# Reading a nanobody interface on a cupin protein

The target was a cupin domain-containing protein, possibly a single domain of it. The site lay near its N terminus, where strands bearing aromatic side chains ran between a short helix and a polar loop.

Target sequence: MKIKYSFNEAFPFGWSGIKGWAYNSKGDFSGASAAVFEVDGAHGKVQTSLSDRIYYVIEGRGEFFVGKEVVPVRSTDVVIIPRDTEYDYKGEIKLFLVHTPAYDDEYEIRF

Starting nanobody (VHH): QVQLQESGGGLVQPGGSLRLSCAASGTIIGSYSMGWYRQAPGKERELVASIMSSGRTNYAESVEGRFTISRDNVKNTLYLQMNSLKPEDTAMYYCRDRNGGSWGQGTQVTVSS

Here is the predicted structure of the unmutated complex.
Amino acid sequence: MKIKYSFNEAFPFGWSGIKGWAYNSKGDFSGASAAVFEVDGAHGKVQTSLSDRIYYVIEGRGEFFVGKEVVPVRSTDVVIIPRDTEYDYKGEIKLFLVHTPAYDDEYEIRF
Amino acid sequence: QVQLQESGGGLVQPGGSLRLSCAASGTIIGSYSMGWYRQAPGKERELVASIMSSGRTNYAESVEGRFTISRDNVKNTLYLQMNSLKPEDTAMYYCRDRNGGSWGQGTQVTVSS
Repeated sequence: MKIKYSFNEAFPFGWSGIKGWAYNSKGDFSGASAAVFEVDGAHGKVQTSLSDRIYYVIEGRGEFFVGKEVVPVRSTDVVIIPRDTEYDYKGEIKLFLVHTPAYDDEYEIRF
Repeated sequence: QVQLQESGGGLVQPGGSLRLSCAASGTIIGSYSMGWYRQAPGKERELVASIMSSGRTNYAESVEGRFTISRDNVKNTLYLQMNSLKPEDTAMYYCRDRNGGSWGQGTQVTVSS
């Protein structure tokens, strides 16, 4: 099983104000997937029926909007977003994200 | 599940061009985010280009301005147009969707000085 995933092989993606890099796919390891985000703006409201999300704030600050709750965040904070929960965030933030199980685009709902 | 097969590699002089193809079967590639990767002997695999399901593209800095990723939904085929090729572009090239299945055999690109 492949253990190390380097930035050079990460899959880059993004939209306005968001740069992201997905390190592994579900085909590489179905139990979880890891990504890094660089954020200057808002994510956009999303929900997944598949994965719980764990965010670690590498640096910066902002706000998460999880269901009806507004959650301020800063460097070294952790935010856990269960599956089937609408959420969004905004700020100037660098984030580490784990999906468990691994991300699958087919289950993503975007508003 | 998506089955992918790479082709179009070959031997080319520096400054030359090649177009790689990634033929898909089992589904329509226009619904997927896709990428081209390369791996030289003894080196880690690296992503060179990606195209989102939305059509948005991204490139590694080492290839930006020289390579173009595209897809043809009628032919269900992903392409990598490689211009101004350099010896450092020599590698086995692979395509893959973002959700990732098994890696294929790839297609060899060799840029000889």

Every structure and binding effect described here came from computational prediction, not from measurement. Residues are numbered sequentially along each chain, without an antibody numbering scheme.

In the starting model, binder residues S33, L47, S50, M52 and R98 surrounded target F11, while binder N58 lay against target P12. CDR3 followed the target's S25 to D28 loop, and framework E44 paired with target K4. Each mutant was made from the best design so far, called the template, and compared with it. All substitutions were in the binder.

## 1. R98->G

The CDR3 mutant R98->G ranked far lower than the template. The arginine had rested against target F11, F13 and Y103, and with glycine no reliable pose emerged. Removing the side chain probably uncovered this aromatic patch and loosened the loop.

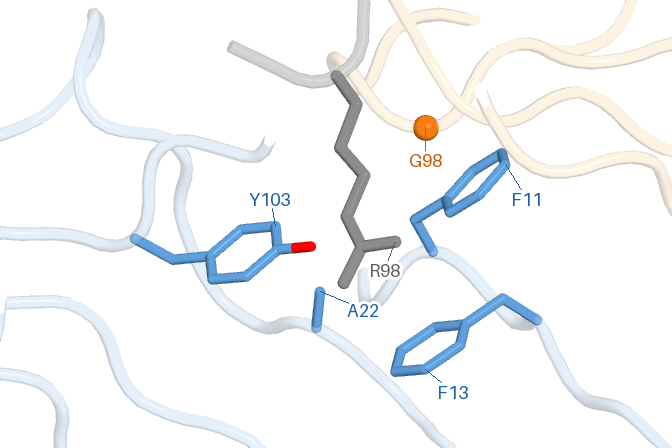
R98->G beside target F11, F13 and Y103, with the old side chain in gray, the new residue in orange and the target in blue. Throughout, dashed lines are the polar contacts of just the one model drawn; some don't hold up in repeat predictions, and the text doesn't count them.

## 2. R96->Q

R96->Q, also in CDR3, underperformed severely in silico. The arginine had formed a salt bridge with target D28, and the mutant could not be placed with confidence. Glutamine can form hydrogen bonds but is shorter and neutral, so charge or reach appeared to matter here.

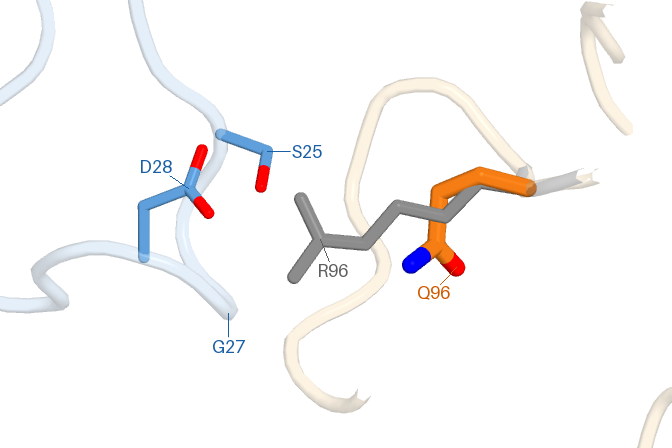
R96->Q laid onto the template's pose, near target S25, G27 and D28.

## 3. I29->V/R98->H/G100->E

Combining I29->V/R98->H/G100->E gave a poorer predicted binder. In the template, CDR1 residue I29 had no steady target contact, R98 covered the aromatic patch, and G100 shared a backbone hydrogen bond with target G27. The mutant's pose was uncertain, and no single substitution could be blamed.

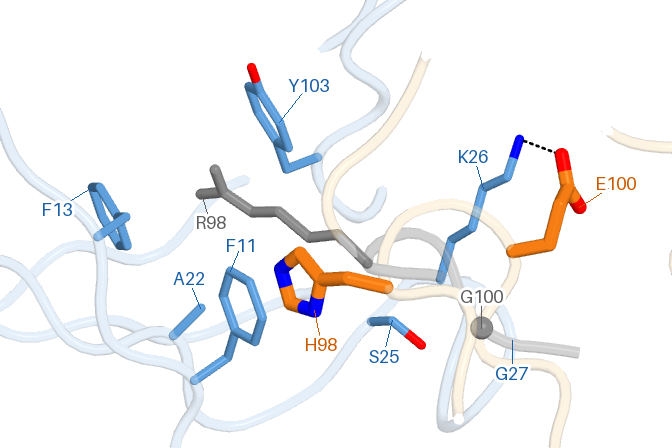
R98->H and G100->E with target F11, F13, K26 and G27.

## 4. S33->N/R98->H/G100->E

S33->N/R98->H/G100->E gave a better predicted binder, which became the template. In CDR1, N33 kept serine's contact with target F11. Binder H98 also touched F11 and made a backbone hydrogen bond to target S25, although arginine's contacts with target F13 and Y103 were gone. Binder E100 traded glycine's backbone bond for a salt bridge with target K26. Elsewhere, binder Y37 met target E9, and binder N99 lost its bond to target G27.

Mutant 3 shared both CDR3 substitutions, so the difference lay in gaining N33, keeping I29, or both.

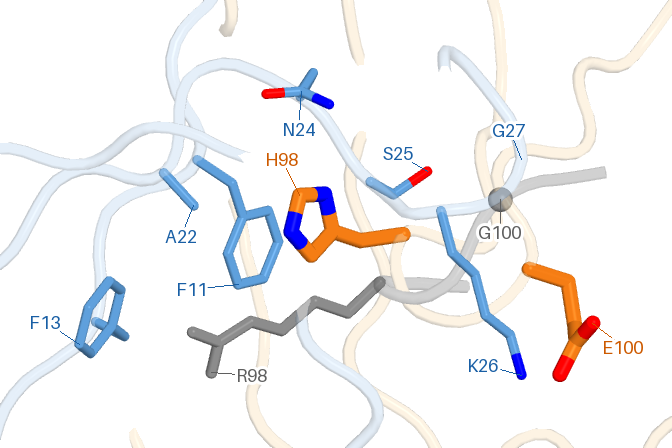
R98->H and G100->E among target F11, A22, S25 and K26.

## 5. N33->D/H98->R/E100->S

The mutant N33->D/H98->R/E100->S ranked far lower. It had no dependable pose, despite restoring the original arginine. Serine could not keep the salt bridge to target K26, and aspartate put a charge where N33 had touched the nonpolar ring of target F11. Either might have been costly.

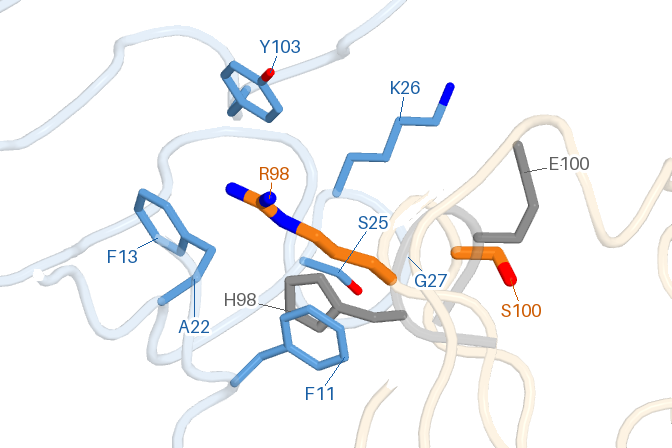
H98->R and E100->S near target F11, F13, K26 and Y103.

## 6. M52->T/E100->S

With M52->T/E100->S, the design underperformed the template in silico. CDR2 residue M52 had lain against target F13, and E100 had paired with target K26. The substitutions shortened one side chain and removed the other's charge, but the uncertain model could not separate their effects.

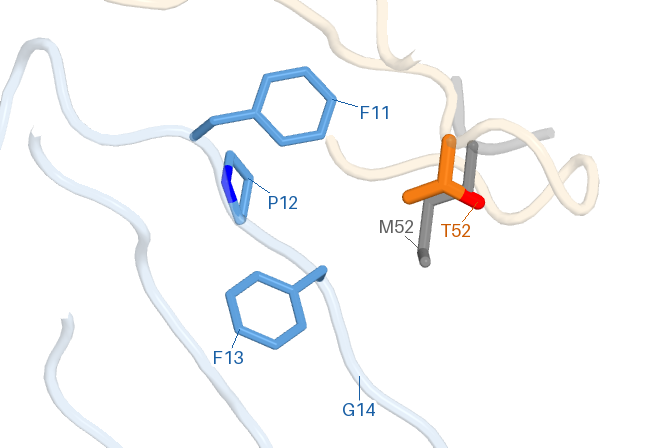
M52->T beside target F11, P12, F13 and G14.

## 7. N99->L/G101->Y

N99->L/G101->Y produced a much poorer predicted binder. Both original CDR3 residues had only grazed the target's S25 to D28 loop, and the mutant found no convincing placement. Bulkier, more hydrophobic groups may have fitted badly against this polar stretch.

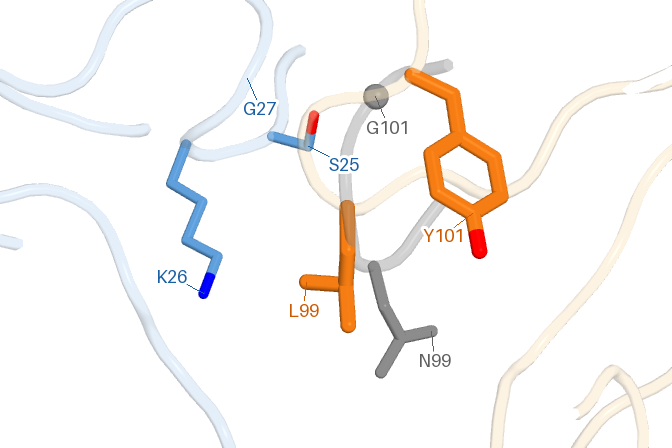
N99->L/G101->Y laid onto the template's pose, beside target S25, K26 and G27.

## 8. G35->S/N99->Q/E100->F

The triple substitution G35->S/N99->Q/E100->F ranked far below the template. Binder G35 had lightly touched target F11, and N99 had brushed target S25 and K26. Both positions grew, while phenylalanine removed the charge that paired with K26. Crowding and the lost pairing were both plausible causes, but no trustworthy pose distinguished them.

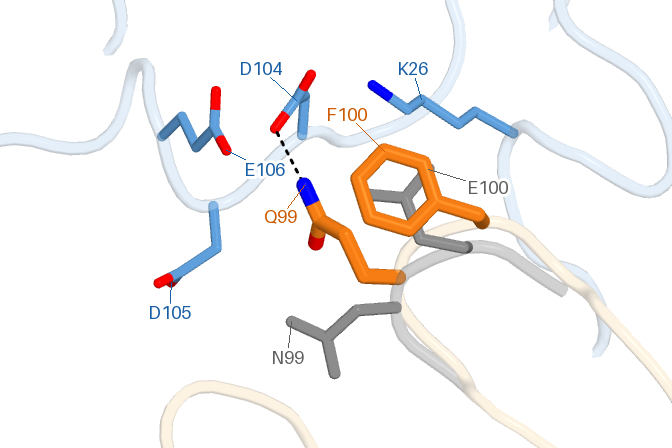
E100->F and N99->Q with target K26, D104, D105 and E106.

## 9. R56->H/G101->K

R56->H/G101->K underperformed by a wide margin in silico. CDR2 residue R56 had donated a hydrogen bond to the backbone of target G14, which the shorter histidine might not reach. Lysine at 101 offered a positive charge near target D28, but also added bulk where there had been none. The mutant's placement remained unresolved.

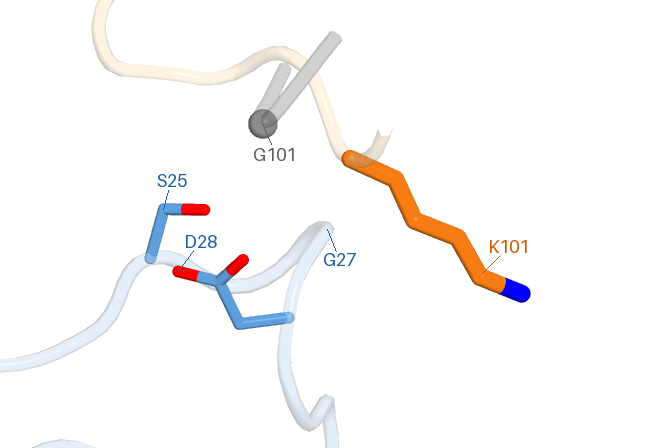
G101->K near target S25, G27 and D28.

## 10. G30->S/T57->I

G30->S/T57->I outperformed the template in silico and replaced it. Neither position, in CDR1 and CDR2 respectively, contacted the target steadily before or after, and binder S50 lost its packing against target P12. The contacts therefore did not explain the gain. An effect on loop shape was one possibility.

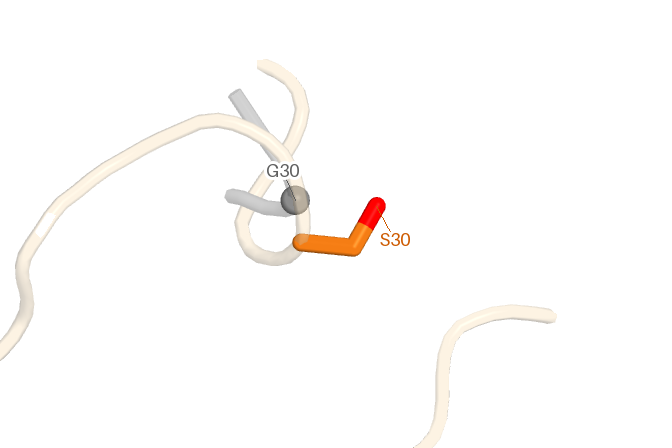
G30->S, with no target residue close enough to be drawn.

## 11. I28->T/Y32->S/N99->D

The mutant I28->T/Y32->S/N99->D ranked higher and was carried forward. The two CDR1 positions had no lasting target contact in either design. Whereas N99 had only skimmed target K26, D99 made backbone hydrogen bonds with target S25 and G27. Binder R45, M52 and H98 gained packing against target E9, F11 and S25, respectively. Meanwhile, binder R96 lost a hydrogen bond to target S25, and binder E100 lost its salt bridge to target K26.

A closer backbone fit of CDR3 may have outweighed these losses, although D99 was not tested alone.

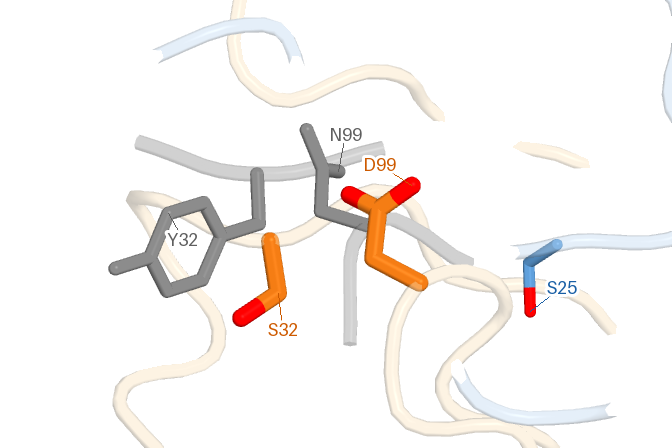
N99->D and Y32->S, shown with target S25.

## 12. G35->E

On its own, G35->E made a far poorer predicted binder. Glycine had sat at the edge of target F11, and glutamate left the complex without a credible pose. A long, charged side chain probably found too little room, or too little water, beside that ring.

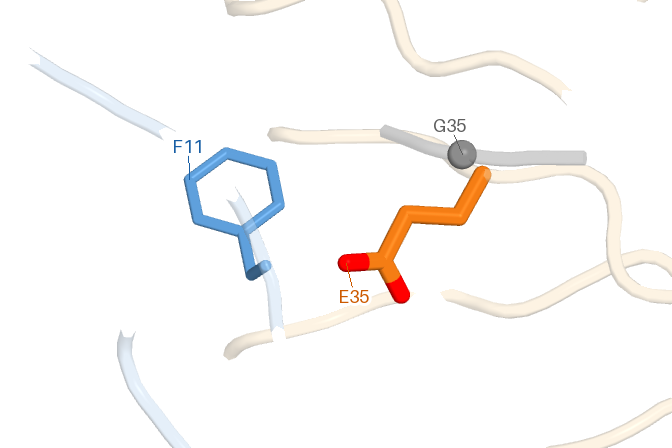
G35->E next to target F11.

## 13. M52->S/D99->S

M52->S/D99->S ranked much lower. Binder S52 still touched target F11 but no longer reached F13. Binder S99 lost the backbone bonds to target S25 and G27 and only brushed target E9, suggesting a shifted pose. Framework R45 also lost its packing and salt bridge with E9, though it moved away from the like charge of target K2. Either substitution could have driven the decline.

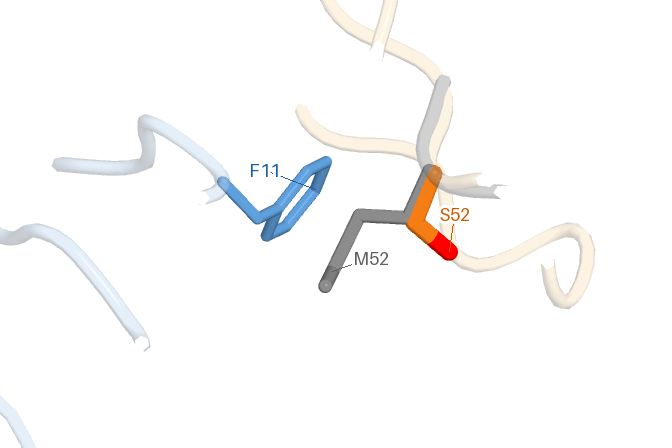
M52->S near target F11, with the old binder laid onto the new pose.

## 14. S50->N/N58->Y

The CDR2 pair S50->N/N58->Y ranked about level with the template, which was retained. Binder N50 kept the contact with target F11 and added packing and a hydrogen bond at target P12. Binder Y58 kept P12, reached target F13 and bonded to the backbone of target G14. The added contacts brought no clear predicted benefit, perhaps because burying polar groups and ordering larger side chains carried a cost.

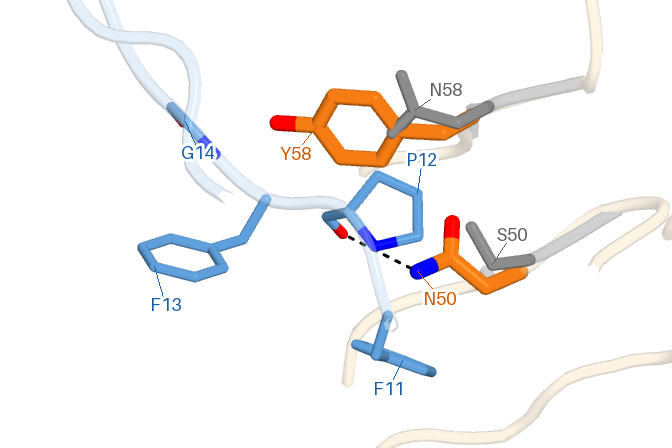
S50->N/N58->Y along target F11, P12, F13 and G14.

## 15. N33->V/H98->L/G101->L

In silico, N33->V/H98->L/G101->L greatly underperformed the template. Binder N33 and H98 had both touched target F11, H98 had also engaged target S25, and G101 had skirted the polar loop. No reliable complex was predicted with the nonpolar replacements. They might have suited a phenyl ring in principle, but the loss of G101 could have masked any benefit.

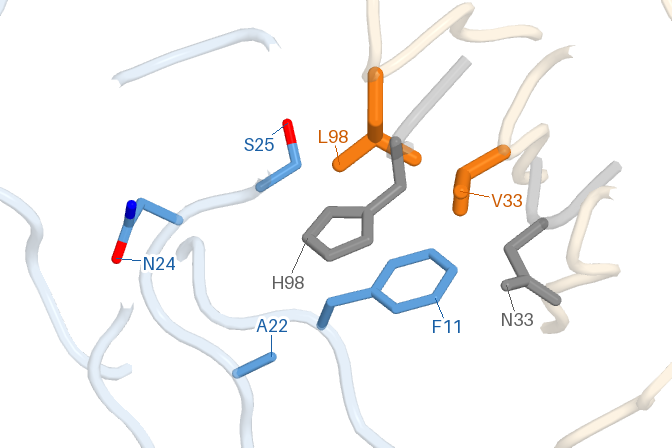
H98->L and N33->V with target F11, A22, N24 and S25.

## 16. M52->F

The single substitution M52->F ranked far lower. Phenylalanine kept methionine's contacts with target F11 and F13 and added target P12, so lost contacts did not account for the result. The large, rigid ring may have strained the fit against the strand.

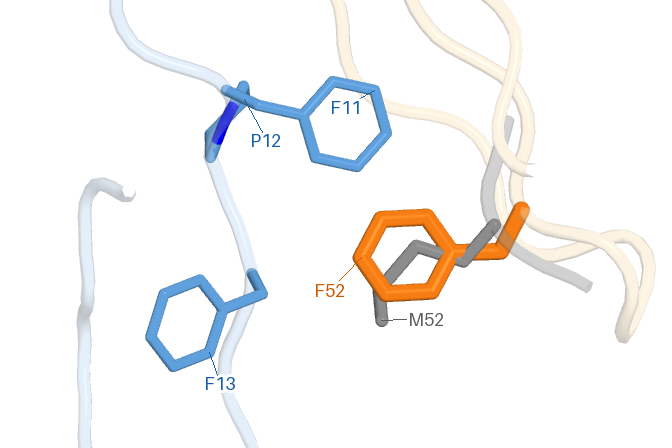
M52->F against target F11, P12 and F13.

## 17. M52->T

The single substitution M52->T ranked higher and became the template. Threonine touched target F11 and F13, just as methionine had. Its compact, branched side chain may have done so with less crowding or less loss of flexibility, while offering a methyl group that serine lacked.

Mutant 6 had included this substitution and ranked lower, so that result probably reflected E100->S or the earlier template.

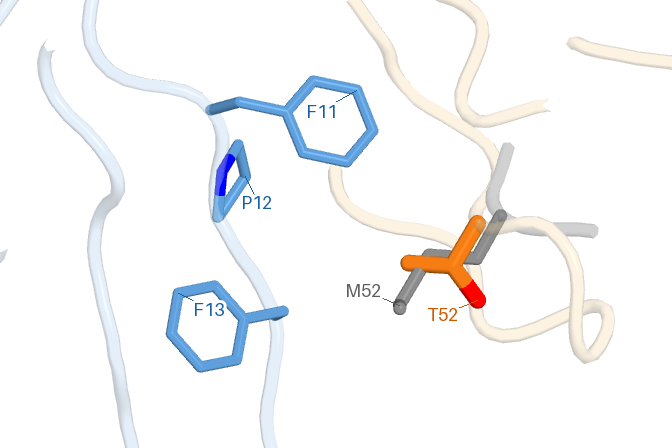
M52->T against target F11, P12 and F13.

## 18. G101->H

G101->H yielded a much poorer predicted binder. Glycine had made only glancing contact with target S25, G27 and D28, yet its replacement left the pose in doubt. This agreed with the combinations that put tyrosine, lysine or leucine here, and suggested a need for glycine's small size or backbone freedom.

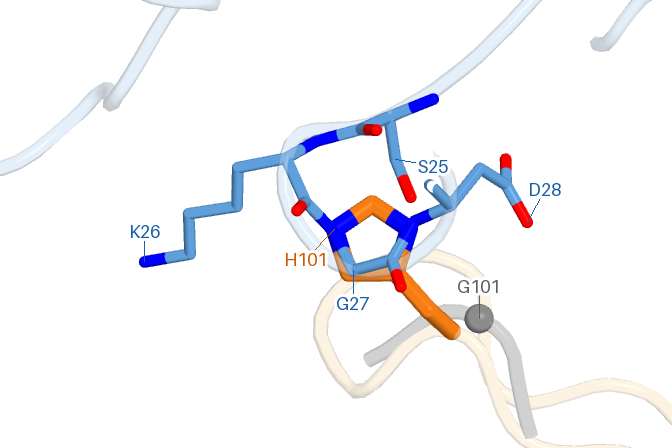
G101->H laid onto the template's pose, near target S25, K26, G27 and D28.

## 19. R56->K/N58->L/D99->S

R56->K/N58->L/D99->S underperformed heavily in silico. Binder K56 formed a hydrogen bond to the backbone of target G14, where arginine had packed, and L58 preserved the contact with target P12. However, S99 lost the backbone bonds to target S25 and G27, and binder T52 lost target F13. A new bond from binder Y37 to the backbone of target E9 did not appear to compensate. As in mutant 13, D99->S was a suspect but was not isolated.

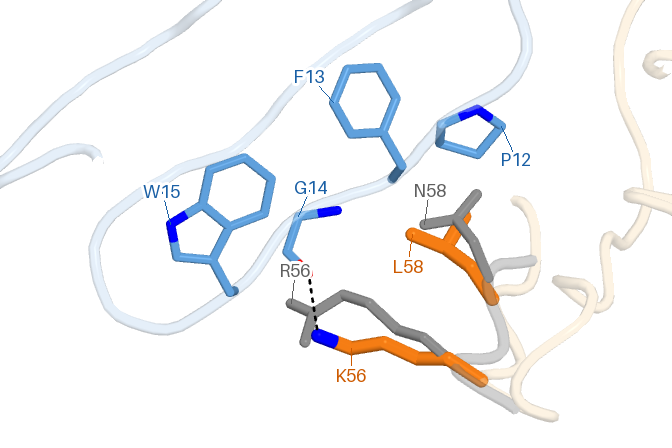
R56->K and N58->L beside target P12, F13, G14 and W15.

## The resulting design

Mutant 17 was the best design overall and ranked far higher than the starting nanobody. It carried I28->T/G30->S/Y32->S/S33->N/M52->T/T57->I/R98->H/N99->D/G100->E.

Final sequence: QVQLQESGGGLVQPGGSLRLSCAASGTTISSSNMGWYRQAPGKERELVASITSSGRINYAESVEGRFTISRDNVKNTLYLQMNSLKPEDTAMYYCRDHDEGSWGQGTQVTVSS

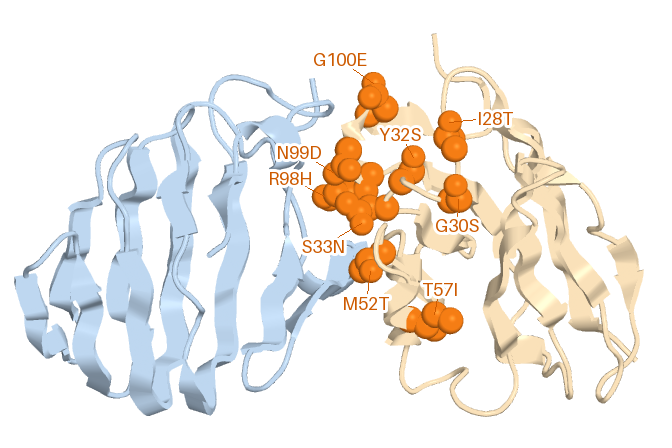
The final complex, with the target in pale blue, the binder in pale orange and side chains that differ from the start as orange spheres.

## What the predictions favored against this target

The predictions favored close coverage of target F11, P12 and F13, supplied by binder N33, L47, S50, T52, N58 and H98. Compact threonine was preferred at position 52. Position 98 seemed to need a side chain able to lie against target F11, as arginine and histidine did, while positions 50 and 58 together tolerated asparagine and tyrosine.

At the polar loop, the models favored a positive binder R96 opposite target D28, with backbone hydrogen bonds from binder H98 and D99 to target S25 and from D99 to target G27. The framework added complementary charges, E44 to target K4 and R45 to target E9, although neither was tested by substitution.

The clearest changes to avoid were glutamine at binder position 96, glycine at 98, phenylalanine at 52, and replacement of G35 or G101. Those glycines made little contact, yet every mutant that altered either ranked far lower. Serine at 99 was also disfavored, though only in combinations. Overall, the predictions favored a snug fit at the aromatic patch and an uncrowded CDR3 over simply adding contacts.